# Substitutions in a minibinder against a Sparidae profilin-2-like protein

Target, a profilin-2-like protein from Sparidae: MSWDQWTTNMLENKEVAEAAICGKEGGIWSASDMFKGITPDEIKALYAGTEGPGNGSIVNLAGIKAMVLKTEESNGNKVITLVTMKNTVMSESSPLVIGFFKTGLVIGLGKPGFRSVGVTVESTTSQLKNRGL

Starting minibinder, 94 residues: SEDALSRLASKLVEELPSGELPREEKKRVLVKEARRIEKSSKDSKEAVKQFFKVLMRELAERYDRVDDGSETTKRFYAAFDLLAEVYDLFVENQ

The binder met the target mainly through helices 3 and 4 and their connecting loop. The site comprised a hydrophobic patch (target M67, L69, V83 and M85), bordering lysines (K65, K70 and K86), and the segment from P112 to R115.

All structures and binding outcomes were computational estimates, and none was measured. Each design was built on and compared with the best so far, called the parent.

## Design 1: F to L at position 80

Binder F80, in helix 4, rested on target L69 and V83. According to the prediction, leucine made the binder no better or worse at holding the target, and the parent was kept. L80 reached both residues, suggesting that a smaller hydrophobic side chain sufficed.

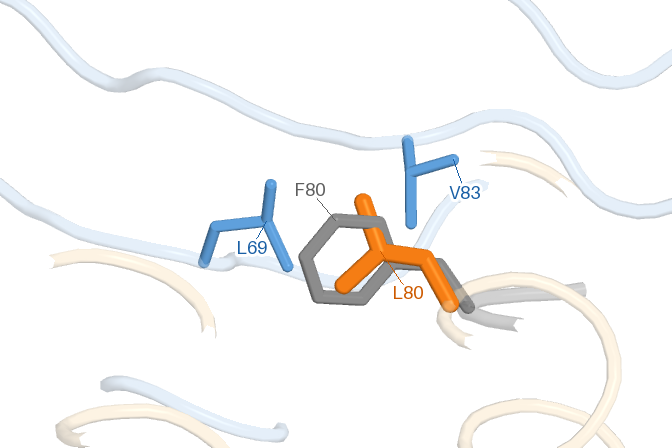
F to L at position 80, with the old side chain gray, the new one orange, and target L69 and V83 blue. Only one of the repeated predictions is pictured each time, with dashes for its possible hydrogen bonds; the text follows the consensus of the predictions, so the two can differ.

## Design 2: D to I at position 68, K to Y at position 74

Binder loop residue D68 touched target F114 and formed a salt bridge and hydrogen bond with R115. K74, in helix 4, grazed target G113. The model indicated impaired binding, and the pair was dropped. No reliable pose emerged. Removing the charge that paired with R115 may have contributed, but neither substitution was isolated.

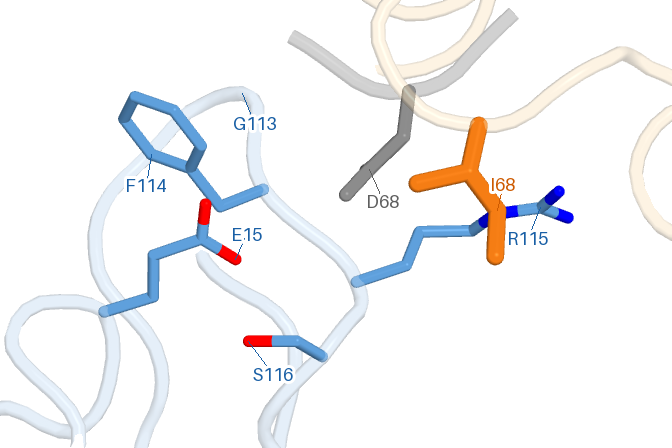
D to I at position 68, with target E15, F114 and R115.

## Design 3: K to L at position 53

Binder K53, in helix 3, only brushed target N55. With leucine, predicted binding stayed put, and the parent remained. L53 met target G56, while binder Y77 lost target P112, possibly an even exchange of peripheral contacts.

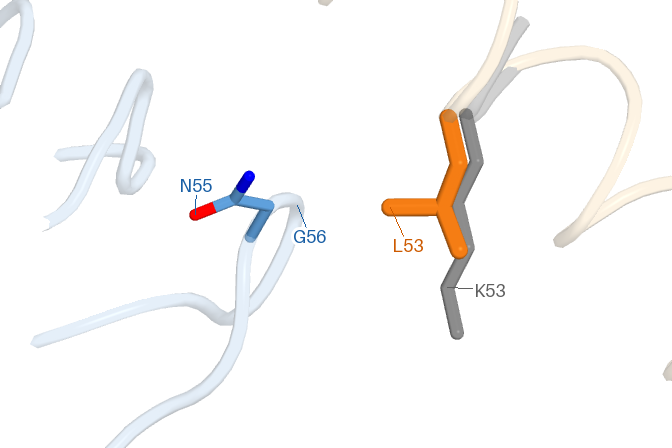
K to L at position 53, beside target N55 and G56.

## Design 4: M to E at position 56, D to A at position 68, K to L at position 74

Binder M56, in helix 3, lay against target M67 and L69; D68 paired with target R115, and K74 skimmed G113. Owing to these substitutions, the modelled complex weakened, and they were discarded. Its geometry was uncertain. Burying glutamate against hydrophobic residues is costly and offered one possible explanation.

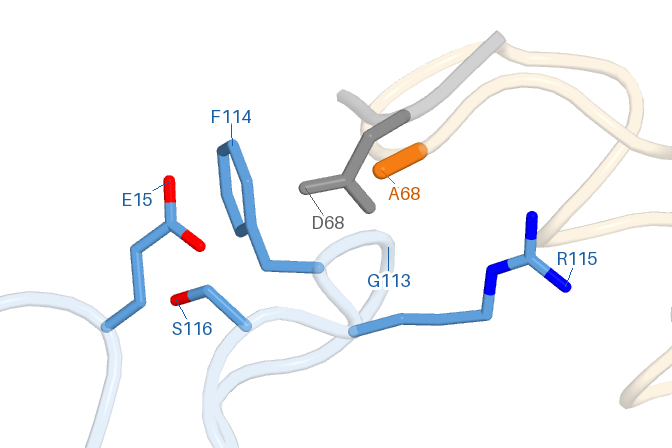
D to A at position 68, with target E15, F114 and R115.

## Design 5: F to Q at position 80

The ring of binder F80 covered target L69 and V83. Glutamine was predicted to make the binder worse at holding the target and was not adopted. The binder could not be placed reliably. Since leucine had been tolerated, polarity was a likelier cause than loss of the ring.

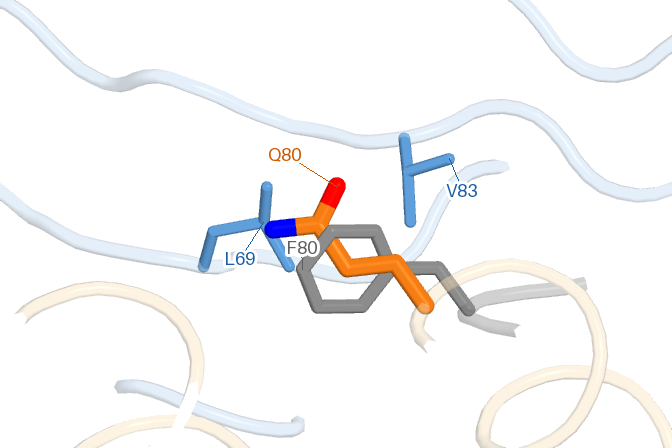
F to Q at position 80, beside target L69 and V83.

## Design 6: R to L at position 57, S to R at position 70

Neither binder R57, in helix 3, nor S70, in helix 4, touched the target consistently. Model output showed greatly improved binding, and this design became the parent.

In a shifted pose, L57 lay against target N55, G56 and L69, and R70 against F114. Binder A60 also reached target L69, although Y63 and V66 lost backbone hydrogen bonds to R115. Added packing at two previously idle positions probably helped, but their contributions could not be separated.

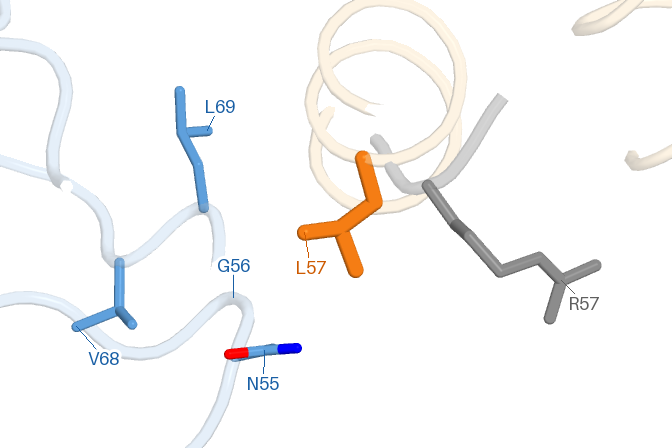
R to L at position 57, with target N55, G56 and L69.

## Design 7: Y to G at position 77, F to A at position 80, D to N at position 81

In binder helix 4, Y77 contacted target V83, S94, P95 and G113, F80 covered L69 and V83, and D81 hydrogen-bonded to the S93 backbone. Predicted binding fell sharply, and the set was rejected. No dependable pose was found. Losing two large side chains probably stripped away packing, and glycine may also have destabilized the helix.

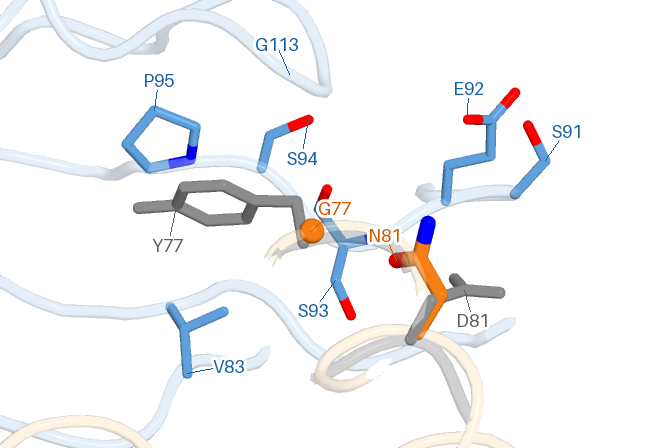
D to N at position 81 and Y to G at position 77, overlaid on the parent's pose with target V83, S93, S94 and P95.

## Design 8: M to I at position 56

Binder M56 now touched target M67 and M85. With isoleucine, the computed complex weakened, so methionine stayed. I56 met target G56, M67 and L69, but the pose moved and binder L57 lost G56 and L69. The branched side chain may have fitted less readily than flexible methionine, despite new polar contacts from binder D81 and D88.

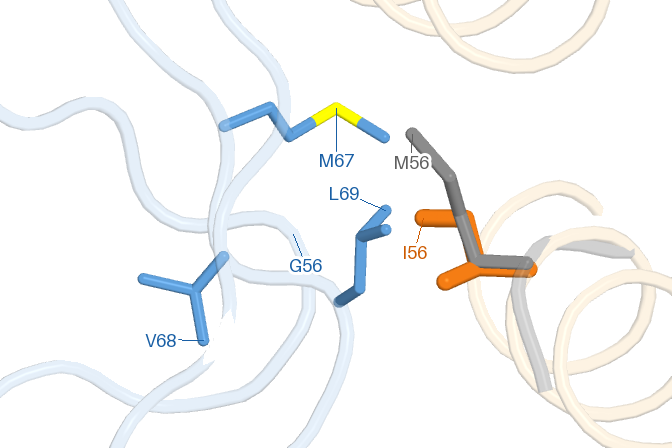
M to I at position 56, with the parent overlaid on the new pose near target G56, M67 and L69.

## Design 9: T to L at position 73

Binder T73, in helix 4, sat against target G113 and F114. According to the prediction, leucine made the binder much better at holding the target, and it was carried forward.

L73 kept both contacts and added target R115. The pose shifted, restoring the backbone hydrogen bonds from binder Y63 and V66 to R115, although L57 lost some packing. Leucine's longer nonpolar reach and greater preference for helices plausibly seated this region better.

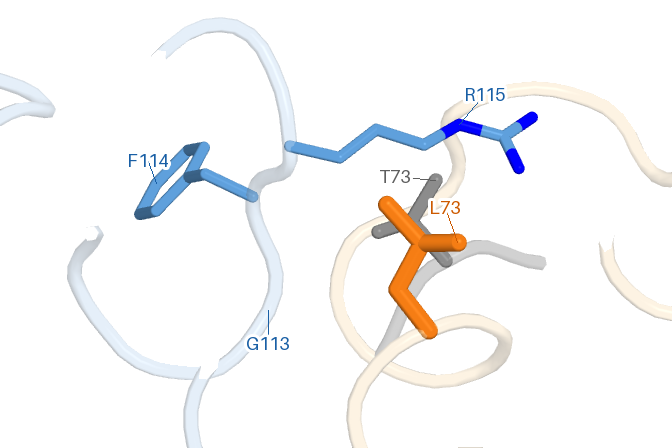
T to L at position 73, with target G113, F114 and R115.

## Design 10: L to I at positions 21 and 82

Binder L21, in a loop, and L82, in helix 4, had no persistent target contacts. The model reported severely impaired binding, and both leucines were retained. Neither isoleucine engaged the target, yet salt bridges from binder K74 to target E92 and from D81 to K86 disappeared. Local contacts did not explain this; altered packing within the binder was one possibility.

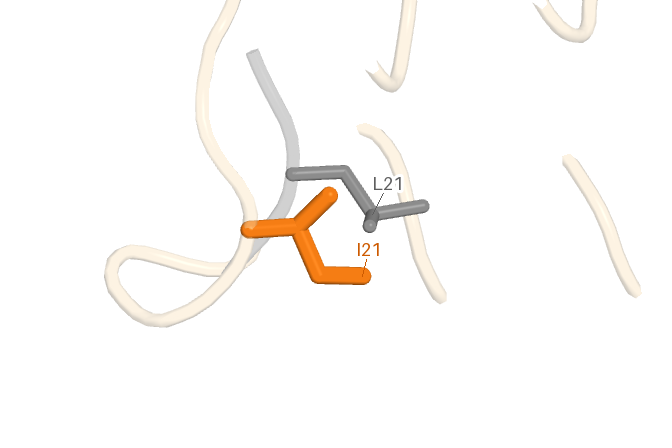
L to I at position 21, with no target residue near enough to show.

## Design 11: V to W at position 66, D to Q at position 88

The backbone of binder loop residue V66 hydrogen-bonded to target R115, while D88, in helix 4, paired with target K65. Expected binding dropped steeply, and the parent stood. W66 preserved the backbone bond, whereas Q88 bonded to the target K86 backbone instead. The lost salt bridge, tryptophan's bulk, or both could have been responsible.

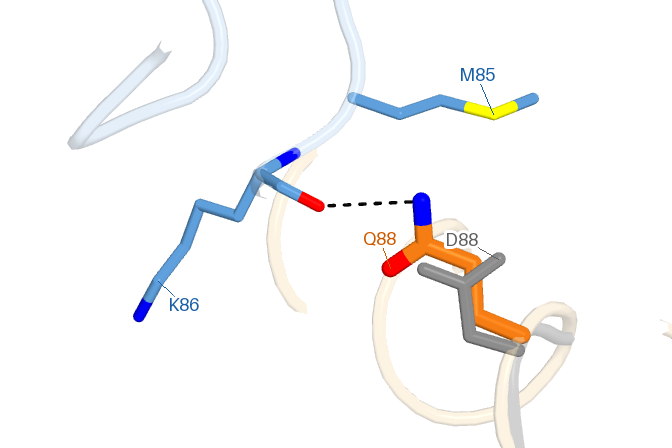
D to Q at position 88, with the parent overlaid on the new pose near target M85 and K86.

## Design 12: R to K at position 23, L to M at position 73

Binder R23, in helix 2, lay near the similarly charged target K86, and L73 spanned target G113 to R115. Owing to the pair, the modelled complex weakened greatly, and neither was kept. K23 made no lasting contact, M73 retained only R115, and binder K74 lost its bridge to target E92. Methionine may have matched this surface poorly, although it was not tested alone.

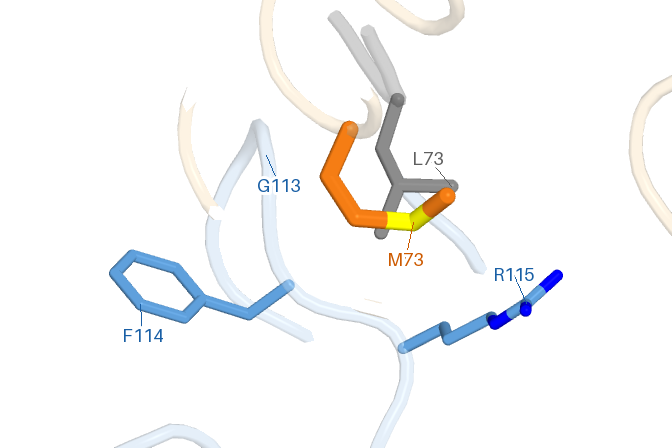
L to M at position 73, with target G113, F114 and R115.

## Design 13: G to A at position 69, F to L at position 80, A to R at position 84

Binder loop residue G69 grazed target G113. In helix 4, F80 covered target M67, L69 and V83, and A84 touched M85. Together the substitutions were predicted to make the binder better at holding the target, giving a new parent.

A69 and L80 kept their predecessors' contacts. R84 extended across target I58, M67 and M85 and hydrogen-bonded to the G56 backbone. Arginine's long aliphatic stem and polar tip seemed suited to this edge of the patch, but the gain belonged to the combination.

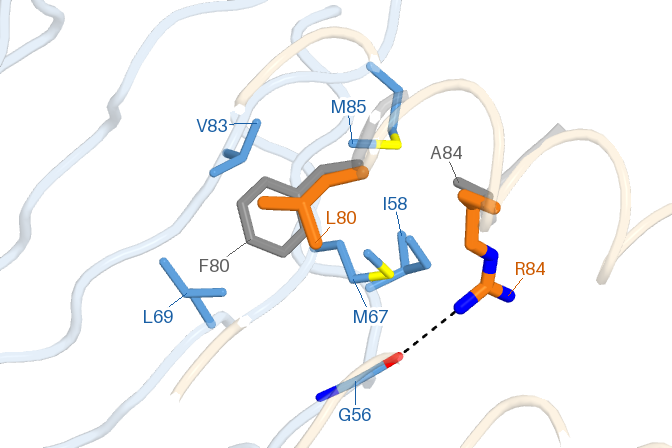
F to L at position 80 and A to R at position 84, with target G56, I58, M67, L69, V83 and M85.

## Design 14: M to I at position 56, R to S at position 84

Binder M56 contacted target N55, G56 and L69, while R84 engaged G56, I58, M67 and M85. Model output showed heavily impaired binding, and the pair was discarded. The pose was unresolved. Serine was probably too short to replace arginine, and isoleucine at position 56 had already been unfavorable alone.

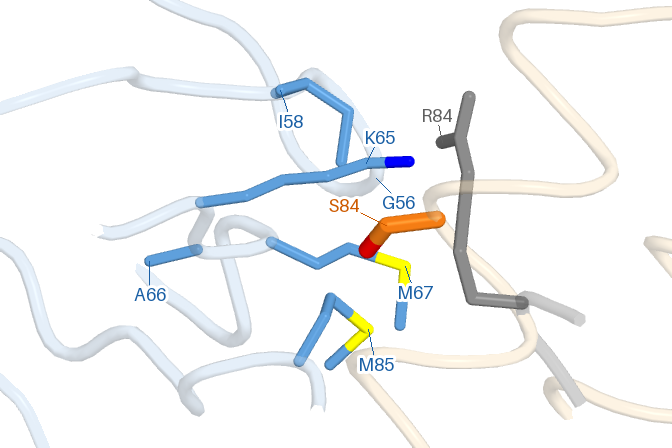
R to S at position 84, overlaid on the parent's pose with target G56, I58, M67 and M85.

## Design 15: L to F at position 80

Binder L80 touched target M67, L69 and V83. On restoring phenylalanine, predicted binding went far down, so leucine stayed. F80 reached only V83, and binder K74 lost packing against target E92 and P112. The two residues had been interchangeable in the starting design, so the preference apparently depended on context, perhaps because neighboring R84 left less room for a ring.

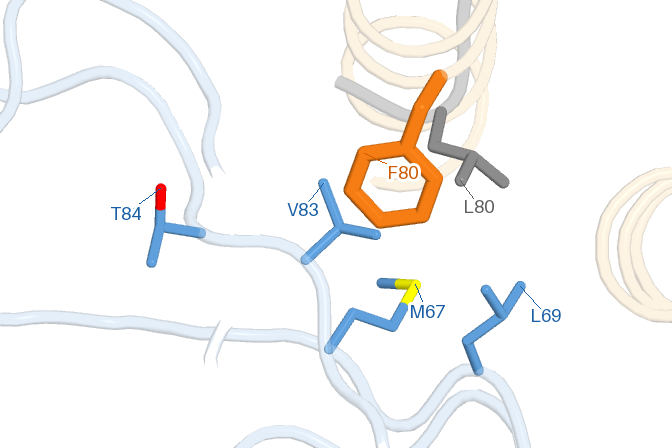
L to F at position 80, with target M67, L69 and V83.

## Design 16: Y to Q at position 63

Binder Y63, in helix 3, lay against target L69, K70 and R115, with its backbone hydrogen-bonded to R115. Owing to glutamine, the computed complex weakened substantially, and tyrosine was retained. No trustworthy pose remained. The broad ring probably supplied packing that a flexible amide could not.

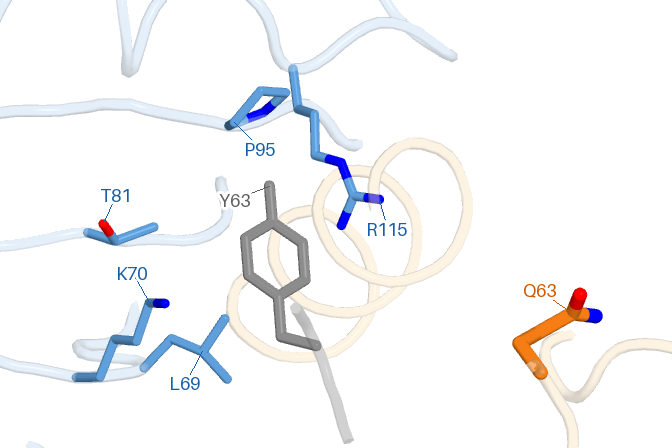
Y to Q at position 63, overlaid on the parent's pose with target L69, K70 and R115.

## Design 17: R to A at position 23

Binder R23 sat close to another positive residue, target K86. According to the prediction, alanine made the binder worse at holding the target, and it was rejected. A23 had no stable target contact, and binder D88 lost its bridge to target K65. Relieving an apparent repulsion thus did not help, for reasons the local contacts left unclear.

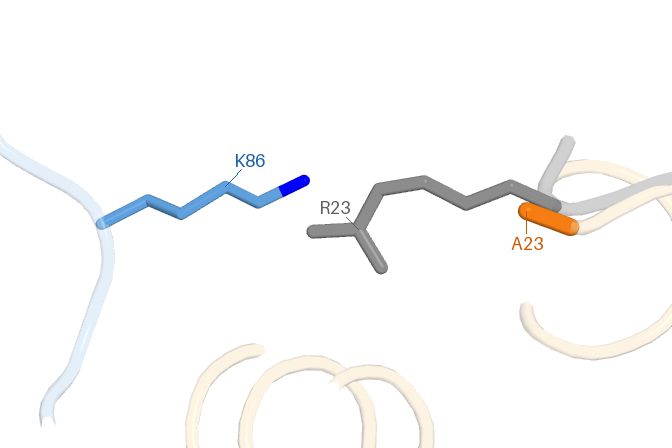
R to A at position 23, with target K86.

## Design 18: D to A at position 68, R to E at position 70

Binder D68 formed a salt bridge with target R115, and R70 rested on target G113 and F114. The model indicated essentially unaltered binding, and the parent was kept. A68 only brushed G113 and R115, E70 preserved the packing, and binder Y63 and Y77 gained target T81 and F114, respectively. The bridge appeared dispensable here, although the substitutions might have offset each other.

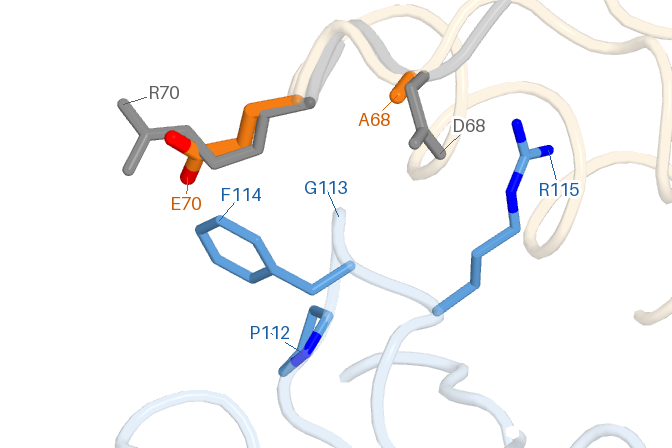
R to E at position 70 and D to A at position 68, with target G113, F114 and R115.

## Design 19: L to V at position 73

Binder L73 lay along target G113, F114 and R115. With valine, predicted binding fell sharply, and leucine remained. The binder's placement was uncertain. Valine, like threonine, is short and branches near the backbone, suggesting that reach and shape mattered beyond hydrophobicity.

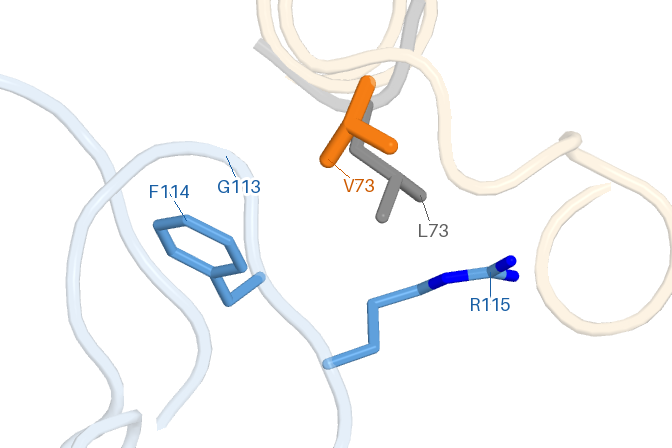
L to V at position 73, with target G113, F114 and R115.

## Final design

Design 13 was the best overall, with far better predicted binding than the start and a confidently modelled interface. It carried R to L at position 57, G to A at 69, S to R at 70, T to L at 73, F to L at 80 and A to R at 84.

Final sequence: SEDALSRLASKLVEELPSGELPREEKKRVLVKEARRIEKSSKDSKEAVKQFFKVLMLELAERYDRVDDARETLKRFYAALDLLREVYDLFVENQ

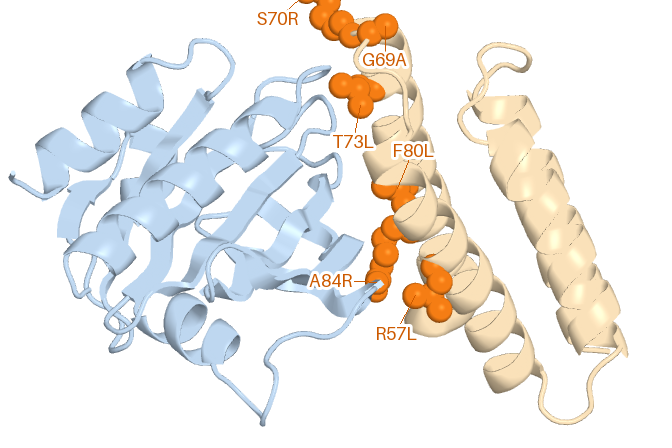
The final complex, with the target pale blue, the binder pale orange, and side chains differing from the start as orange spheres.

## What the predictions favored

The predictions favored well-fitted nonpolar side chains over the target's hydrophobic patch: methionine at binder position 56 and, in the final context, leucine at 80. Binder Y77 and R84 covered the patch's edges, although they, like L57 and R70, were changed only in combinations. Around target G113 to R115, the preferred binder had leucine at 73, tyrosine at 63, and backbone hydrogen bonds from positions 63 and 66.

Complementary charges lined the rim, with binder D64, D81, D88 and K74 facing target K70, K86, K65 and E92, respectively. Several poorer designs lost some of these bridges, whereas binder positions 68 and 70 tolerated a joint change of charge.

The predictions argued against glutamine at binder positions 63 or 80, isoleucine at 56, short branched residues at 73, and combinations that trimmed the large contact residues of helix 4. They also favored keeping binder R23 and the L21 and L82 pair, which were costly to change despite making little or no contact with the target.